# A minibinder against a helical surface of an acyl-CoA dehydrogenase-like protein

A tryptophan, the only one in the site, sits among valines and leucines at one end of this helical surface, while alanines and a glycine line the middle and arginines flank them. The target is an acyl-CoA dehydrogenase/oxidase C-terminal domain-containing protein from Dactylosporangium siamense, possibly a single domain of it. All structures and binding outcomes here were computed, and none was measured.

Target sequence: MPLHAALAAESVGVARAALRVTVEHLRTRTQFGVPLATFQALRHRVADLHVQLEQAVSSVWFALDTAGTPEFATAAPLAKLIATEAAYTVTRASIQLLGGIGFTWEHDAHRYLKRATANRLLAGDPVTLRRRLLSRSDL

Starting binder: SREEIRRRYEAAASRALERAGPSSPDEGWEVLREAFLQFIEENGFTPEEILDVAEINFDFYDRVFP

Computed backbone of the complex, before any changes:
Amino acid sequence: MPLHAALAAESVGVARAALRVTVEHLRTRTQFGVPLATFQALRHRVADLHVQLEQAVSSVWFALDTAGTPEFATAAPLAKLIATEAAYTVTRASIQLLGGIGFTWEHDAHRYLKRATANRLLAGDPVTLRRRLLSRSDL
Amino acid sequence: SREEIRRRYEAAASRALERAGPSSPDEGWEVLREAFLQFIEENGFTPEEILDVAEINFDFYDRVFP
């Protein structure tokens, strides 16, 4: 599997794991009562993260489906860009959300964020990849 | 099934860690990334299954390197 598609798939895996753990802890905490405004804010933030994660999943699915076609040359780096950004956003948001309910995810959070950050920089950082993709459109 | 893929992958991942003997969690992760790539190349998985293995791999890493 080419490196960009592999990093994209891996980053979706990290993001899915982080969001699953976060939602499980939020559900447990909110079962014992929180102010209504707090509950609504948590629901909205989680929904936004799910949307971003779903967009990343779709981009990786498309890239994997185009393997062996000319479209893969654009689809794979685009999926890597979208998926690593989603993983970075989800892992950072997870720390903020859990900290906001008094759950210290300090030890585990560093592992999730470290992987998301590393993948974001491997094989072309966001600036480099955006520039590369724009360059292809100038042809 | 997802549970069968999990058992098969975690067995392969465990063997990869035993062979490599990583000295740090970072080295362990690199071993597991390579195990992931090899596993999906060998099995002809759908995109959904590949993404499942990716999540399983990170869960395994998180569990083995506390």

The 66-residue minibinder met the target through its helices 2 and 3 and its C-terminal tail. Each round made one or two substitutions in the baseline, the leading design at that point, and was compared with it. Substitutions always refer to the binder.

## The nonpolar patch and the target's N-terminus

Round 1 paired E41->L with L51->V. E41 had no lasting target contact, while L51 lay against target A9, V12 and V60. The modelled interaction got weaker, and the baseline stayed. V51 met target V12, R16 and V57, and L41 grazed L64 and A67. The binder shifted, costing D26 its salt bridges to target K114 and R115. A shorter side chain at 51 may have reseated the helix, but the substitutions were not tested separately.

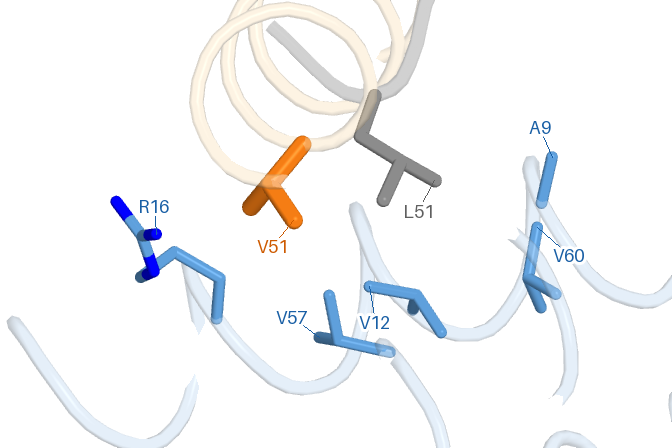
L51->V with target A9, V12, R16, V57 and V60; the old side chain is gray, the new one orange and the target's residues blue. Here and below, any dashes link polar atoms that lie close in one sampled model; a bond that most other predictions lack is treated as absent in the text.

Round 2 made I40->V in helix 2, where the isoleucine rested on target M1. This design was predicted to bind more tightly and became the baseline. The valine, one carbon smaller, only brushed M1. Less bulk may have eased the fit, though the contacts offer no clear explanation.

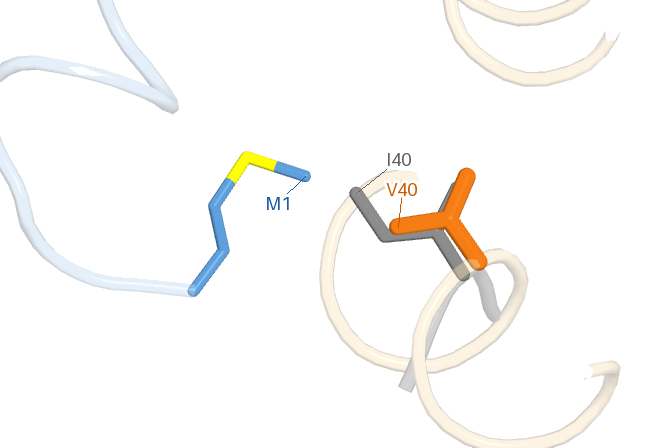
I40->V beside target M1.

## Helix 3 and the tail

Round 3 tried F58->Y, at a ring that sat against target V14, Y112 and R115. Predicted binding was weaker, so the phenylalanine stayed. Y58 touched target V14, A17 and Y112 but no longer R115, and binder D62 lost a hydrogen bond to Y112. The added hydroxyl probably fitted poorly in this largely nonpolar pocket.

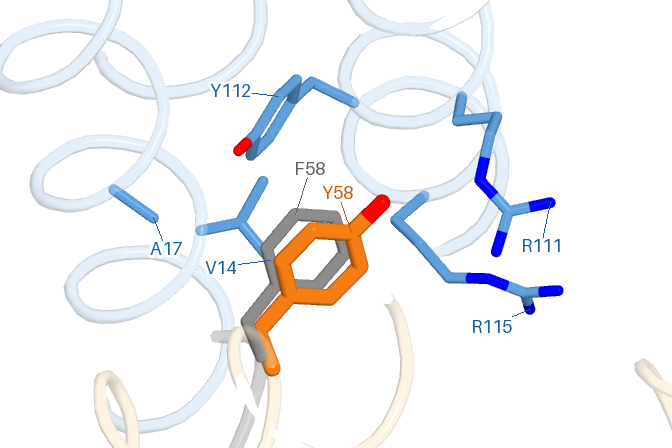
F58->Y among target V14, A17, R111, Y112 and R115.

Round 4 introduced P66->Y at the last residue, which just reached target R111. The modelled interaction was essentially unchanged, and the baseline was kept. Y66 leaned on R111, but binder Y61 stopped doing so and D62 lost its hydrogen bond to target Y112. Gains and losses may have cancelled.

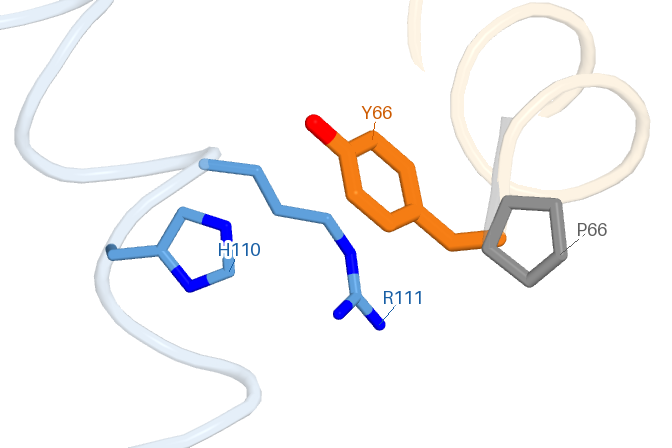
P66->Y near target H110 and R111.

In round 5, A54->E replaced an alanine lightly touching target A9, E10 and G13. The design was predicted to bind far more weakly and was dropped. It could not be placed reliably on the target, so its contacts are unknown. A long, negative side chain would likely be crowded here and repelled by E10.

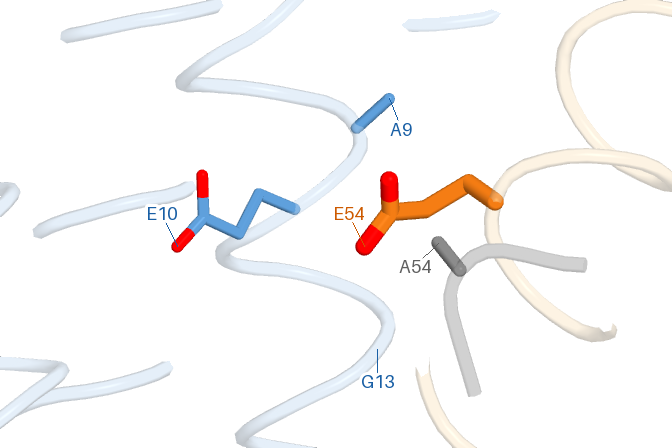
A54->E with target A9, E10 and G13.

Round 6 tested F65->H in the tail, where the phenylalanine made marginal contact with target R111. The modelled interaction got much weaker, leaving the baseline in place. H65 touched R111 just as lightly, so local contacts do not explain the drop. Elsewhere, binder W29 came away from target E10, E55 from A17, and F58 from R115. The larger, nonpolar ring may have helped hold the binder's shape.

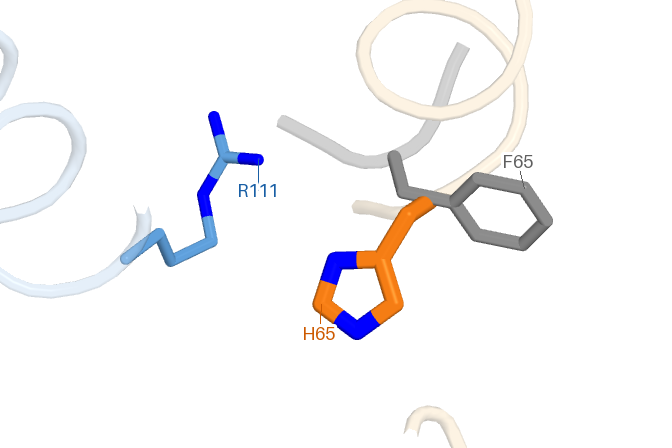
F65->H next to target R111.

Round 7 made D62->N. The aspartate formed a salt bridge with target R111 and both lay against and hydrogen-bonded to Y112. Predicted binding tightened, and N62 was carried forward. The asparagine hydrogen-bonded to R111, including through a backbone contact, and nestled against R111 and Y112. In the starting design D62 had also been close to target D108, so a neutral amide may have relieved repulsion while still engaging the arginine.

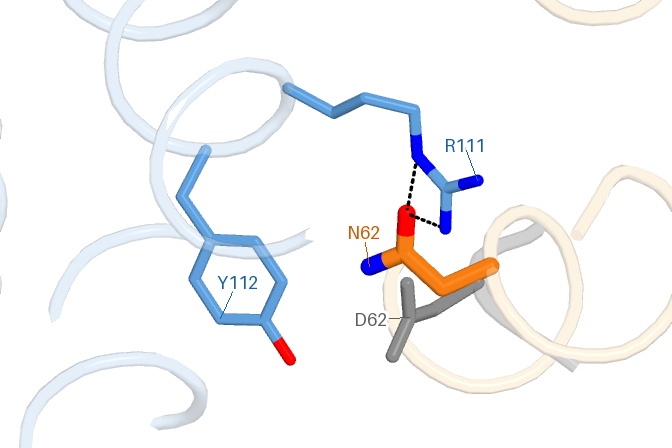
D62->N with target R111 and Y112.

Round 8 used A54->G, removing the methyl group that skimmed target A9, E10 and G13. The result was a far weaker modelled interaction, and the alanine stayed. G54 grazed only G13, and binder D52 lost its salt bridge to target R16. Glycine destabilizes helices and fills little space. Together with round 5, this suggested that the position needs a small, nonpolar, helix-forming side chain.

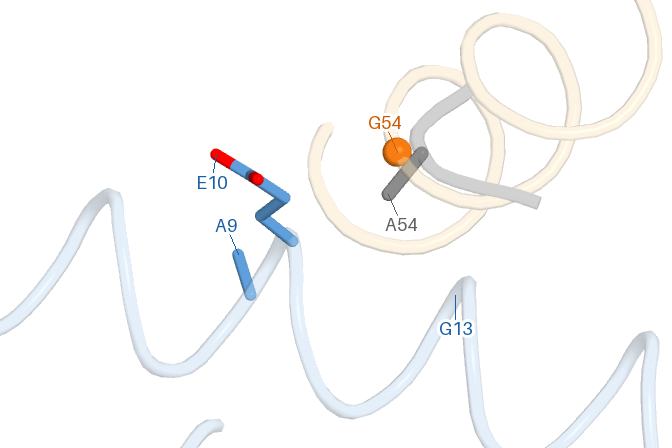
A54->G opposite target A9, E10 and G13.

Round 9 made Y61->H, at a tyrosine hydrogen-bonded to target R115. The variant was predicted to bind more weakly and was not kept. H61 held no consistent target contact, probably because histidine is too short to reach where the tyrosine hydroxyl did.

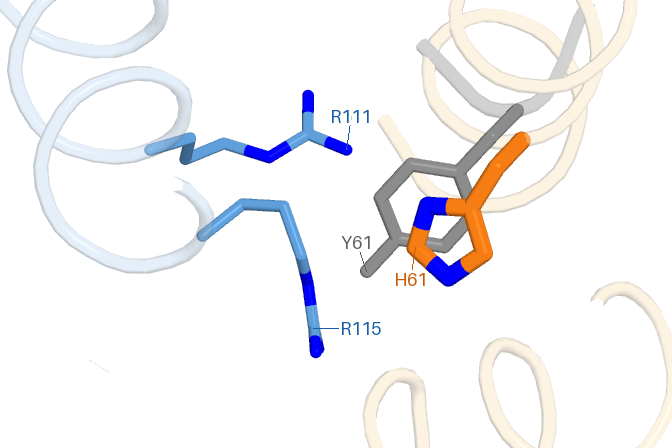
Y61->H near target R111 and R115.

## Helix 2 and the adjoining surface

Round 10 combined S24->N with F36->L. S24, in a loop, made no regular contact with the target, and F36 brushed target A9. The modelled interaction weakened, so neither was adopted. Neither new side chain stayed in touch with the target. The loss of the light A9 contact may have mattered, as may a change in the loop, but their effects could not be separated.

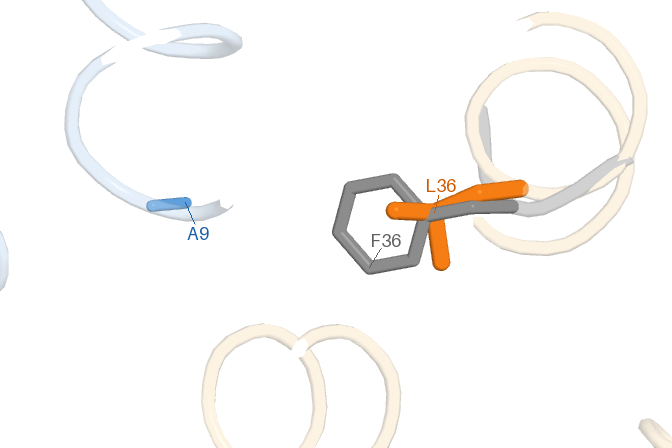
F36->L near target A9.

Round 11 tried L37->I, where the leucine rested against target M1. Predicted binding held about level, and the baseline stood. I37 lay on target A6 instead, while binder V40 took up contact with M1. This looked like an even exchange of nonpolar contacts.

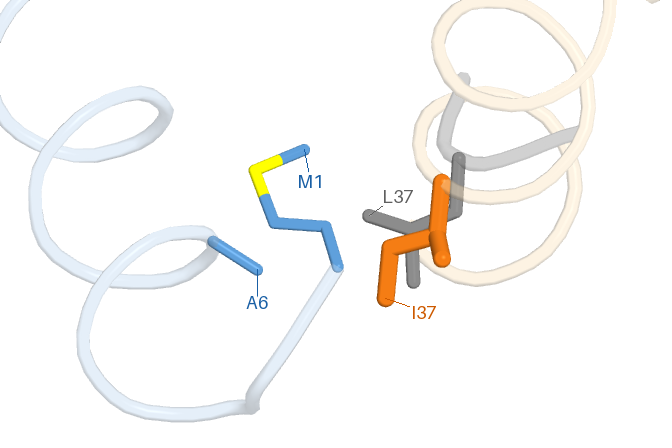
L37->I with target M1 and A6.

Round 12 brought L51->E and P66->D together. L51 was seated among target A9, V12, V57 and V60, and P66 was at the fringe of R111. This pair was predicted to bind much more weakly and was discarded. No dependable binding arrangement emerged. Burying a carboxylate among nonpolar residues is the likelier cause, although a contribution from D66 cannot be excluded.

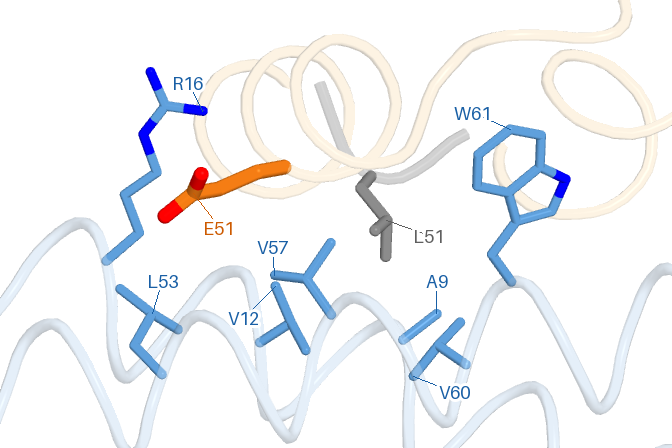
L51->E with target A9, V12, R16, L53, V57, V60 and W61.

Round 13 paired W29->M with F36->L. W29 lay across target E10 and R115, and F36 grazed A9. The modelled interaction got stronger, and both substitutions entered the baseline. M29 kept the tryptophan's partners, L36 settled onto A9, and binder R33 came to rest against target A6, L7 and E10. Some contacts were lost, including the salt bridge from binder D26 to target K114. Slimmer side chains may have let helix 2 sit closer. Since F36->L had also been part of the weaker design in round 10, its effect may depend on its companion, and neither substitution can be credited alone.

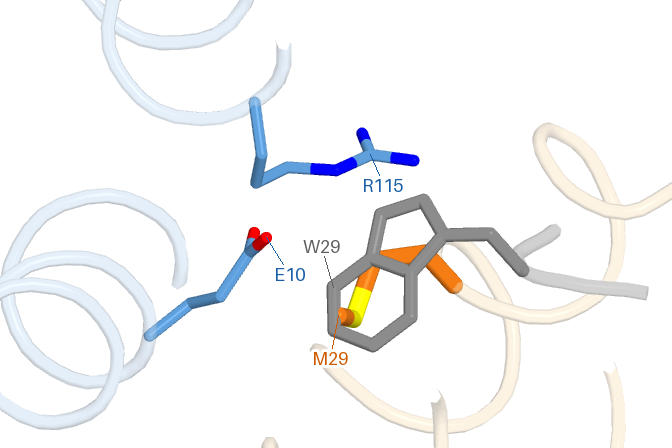
W29->M against target E10 and R115.

Round 14 made V40->I, restoring the starting residue at a position that now touched target L64. There was no appreciable change in predicted binding, and the valine stayed. I40 also met L64, as did binder L37. The preference seen in round 2 apparently depended on the surroundings, since this position had then faced target M1.

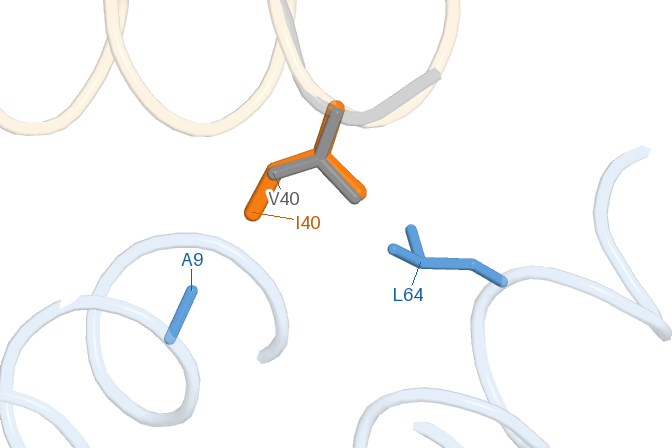
V40->I with target A9 and L64.

Round 15 combined L36->F with E41->G. L36 sat on target A9, and E41 skimmed L64. The modelled interaction became far weaker, and the baseline was retained. F36 lay against target M1 and A6, G41 had no lasting contact, and binder R33 lost its close fit against A6 and E10. The bulkier ring may have displaced helix 2, or the glycine may have loosened it; the round did not distinguish these.

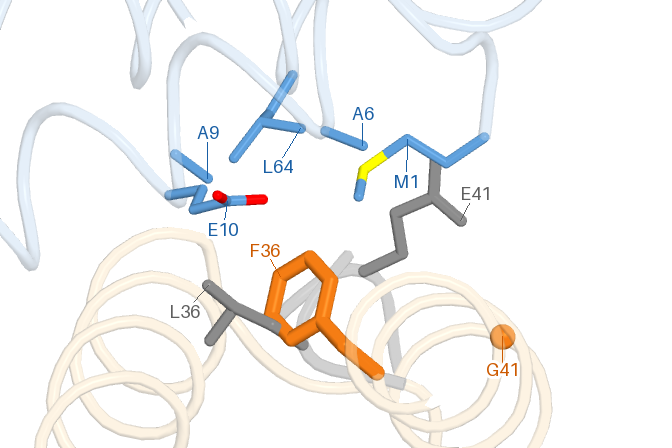
L36->F and E41->G with target M1, A6, A9, E10 and L64.

## The arginines and the target's first helix

Round 16 tested E55->V. The glutamate stretched along target R16, A17 and R20 and formed salt bridges with both arginines. The design was predicted to bind far more weakly, so E55 stayed. Its position on the target was too uncertain to read contacts from. Valine has neither the charge nor the reach of glutamate and suits helices less well, all of which could have contributed.

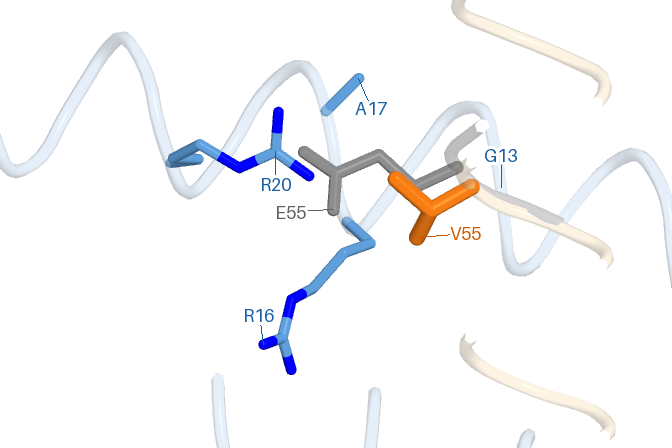
E55->V with target G13, R16, A17 and R20.

Round 17 made P25->A at the start of helix 2, where the proline only just reached target R115. The modelled interaction stayed much the same, and the substitution was not taken up. A25 had the same faint contact, consistent with a peripheral position.

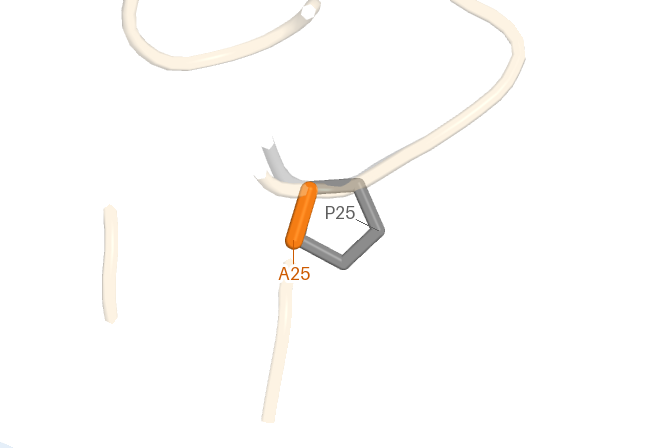
P25->A, with no target residue close enough to be drawn.

Round 18 applied L37->I to the current baseline, in which the leucine lay on target A5 and A6. Predicted binding got weaker, and the leucine was kept. I37 held only A6, and binder R33 lost its close fit against target A6 and E10. The same substitution had been neutral in round 11, so isoleucine's branch near the backbone may have been harder to accommodate once helix 2 had resettled.

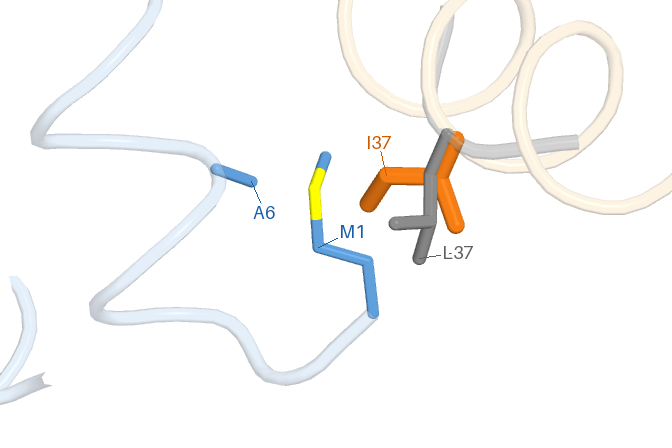
L37->I with target M1 and A6, the old binder overlaid on the new pose.

## The whole interface

The best design overall came from round 13 and carried W29->M, F36->L, I40->V and D62->N. It was predicted to bind far more tightly than the starting binder, and its interface was modelled with confidence.

Final binder: SREEIRRRYEAAASRALERAGPSSPDEGMEVLREALLQFVEENGFTPEEILDVAEINFDFYNRVFP

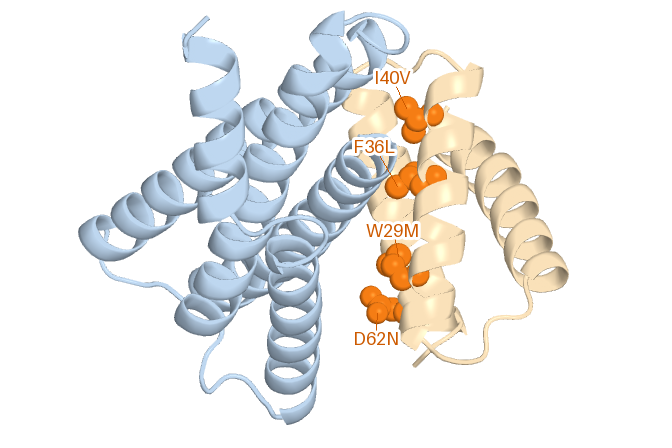
The final complex, with the target pale blue, the binder pale orange and side chains that differ from the start as orange spheres.

The predictions favor a helix 3 that closely matches the target's chemistry. Binder position 51 appears to want leucine against target V12 and V57, though it was only varied alongside other substitutions. Position 54 wants alanine over the flat middle, 55 a glutamate for target R16 and R20, and 58 a phenylalanine among target V14, A17, Y112 and R115. Near the tail, the models prefer tyrosine at 61 to reach target R115, neutral asparagine at 62 for target R111, and phenylalanine at 65.

On helix 2, they favor moderately sized nonpolar side chains: M29 and L36 as a pair, L37 on target A5 and A6, and valine or isoleucine at 40. Between these, binder R33 forms a salt bridge with target E10. Positions 25 and 66 tolerated the single substitutions tried.

The predictions argue against glutamate or glycine at 54, loss of the acid at 55, a hydroxyl on the ring at 58, histidine at 61 or 65, and probably a charge at 51.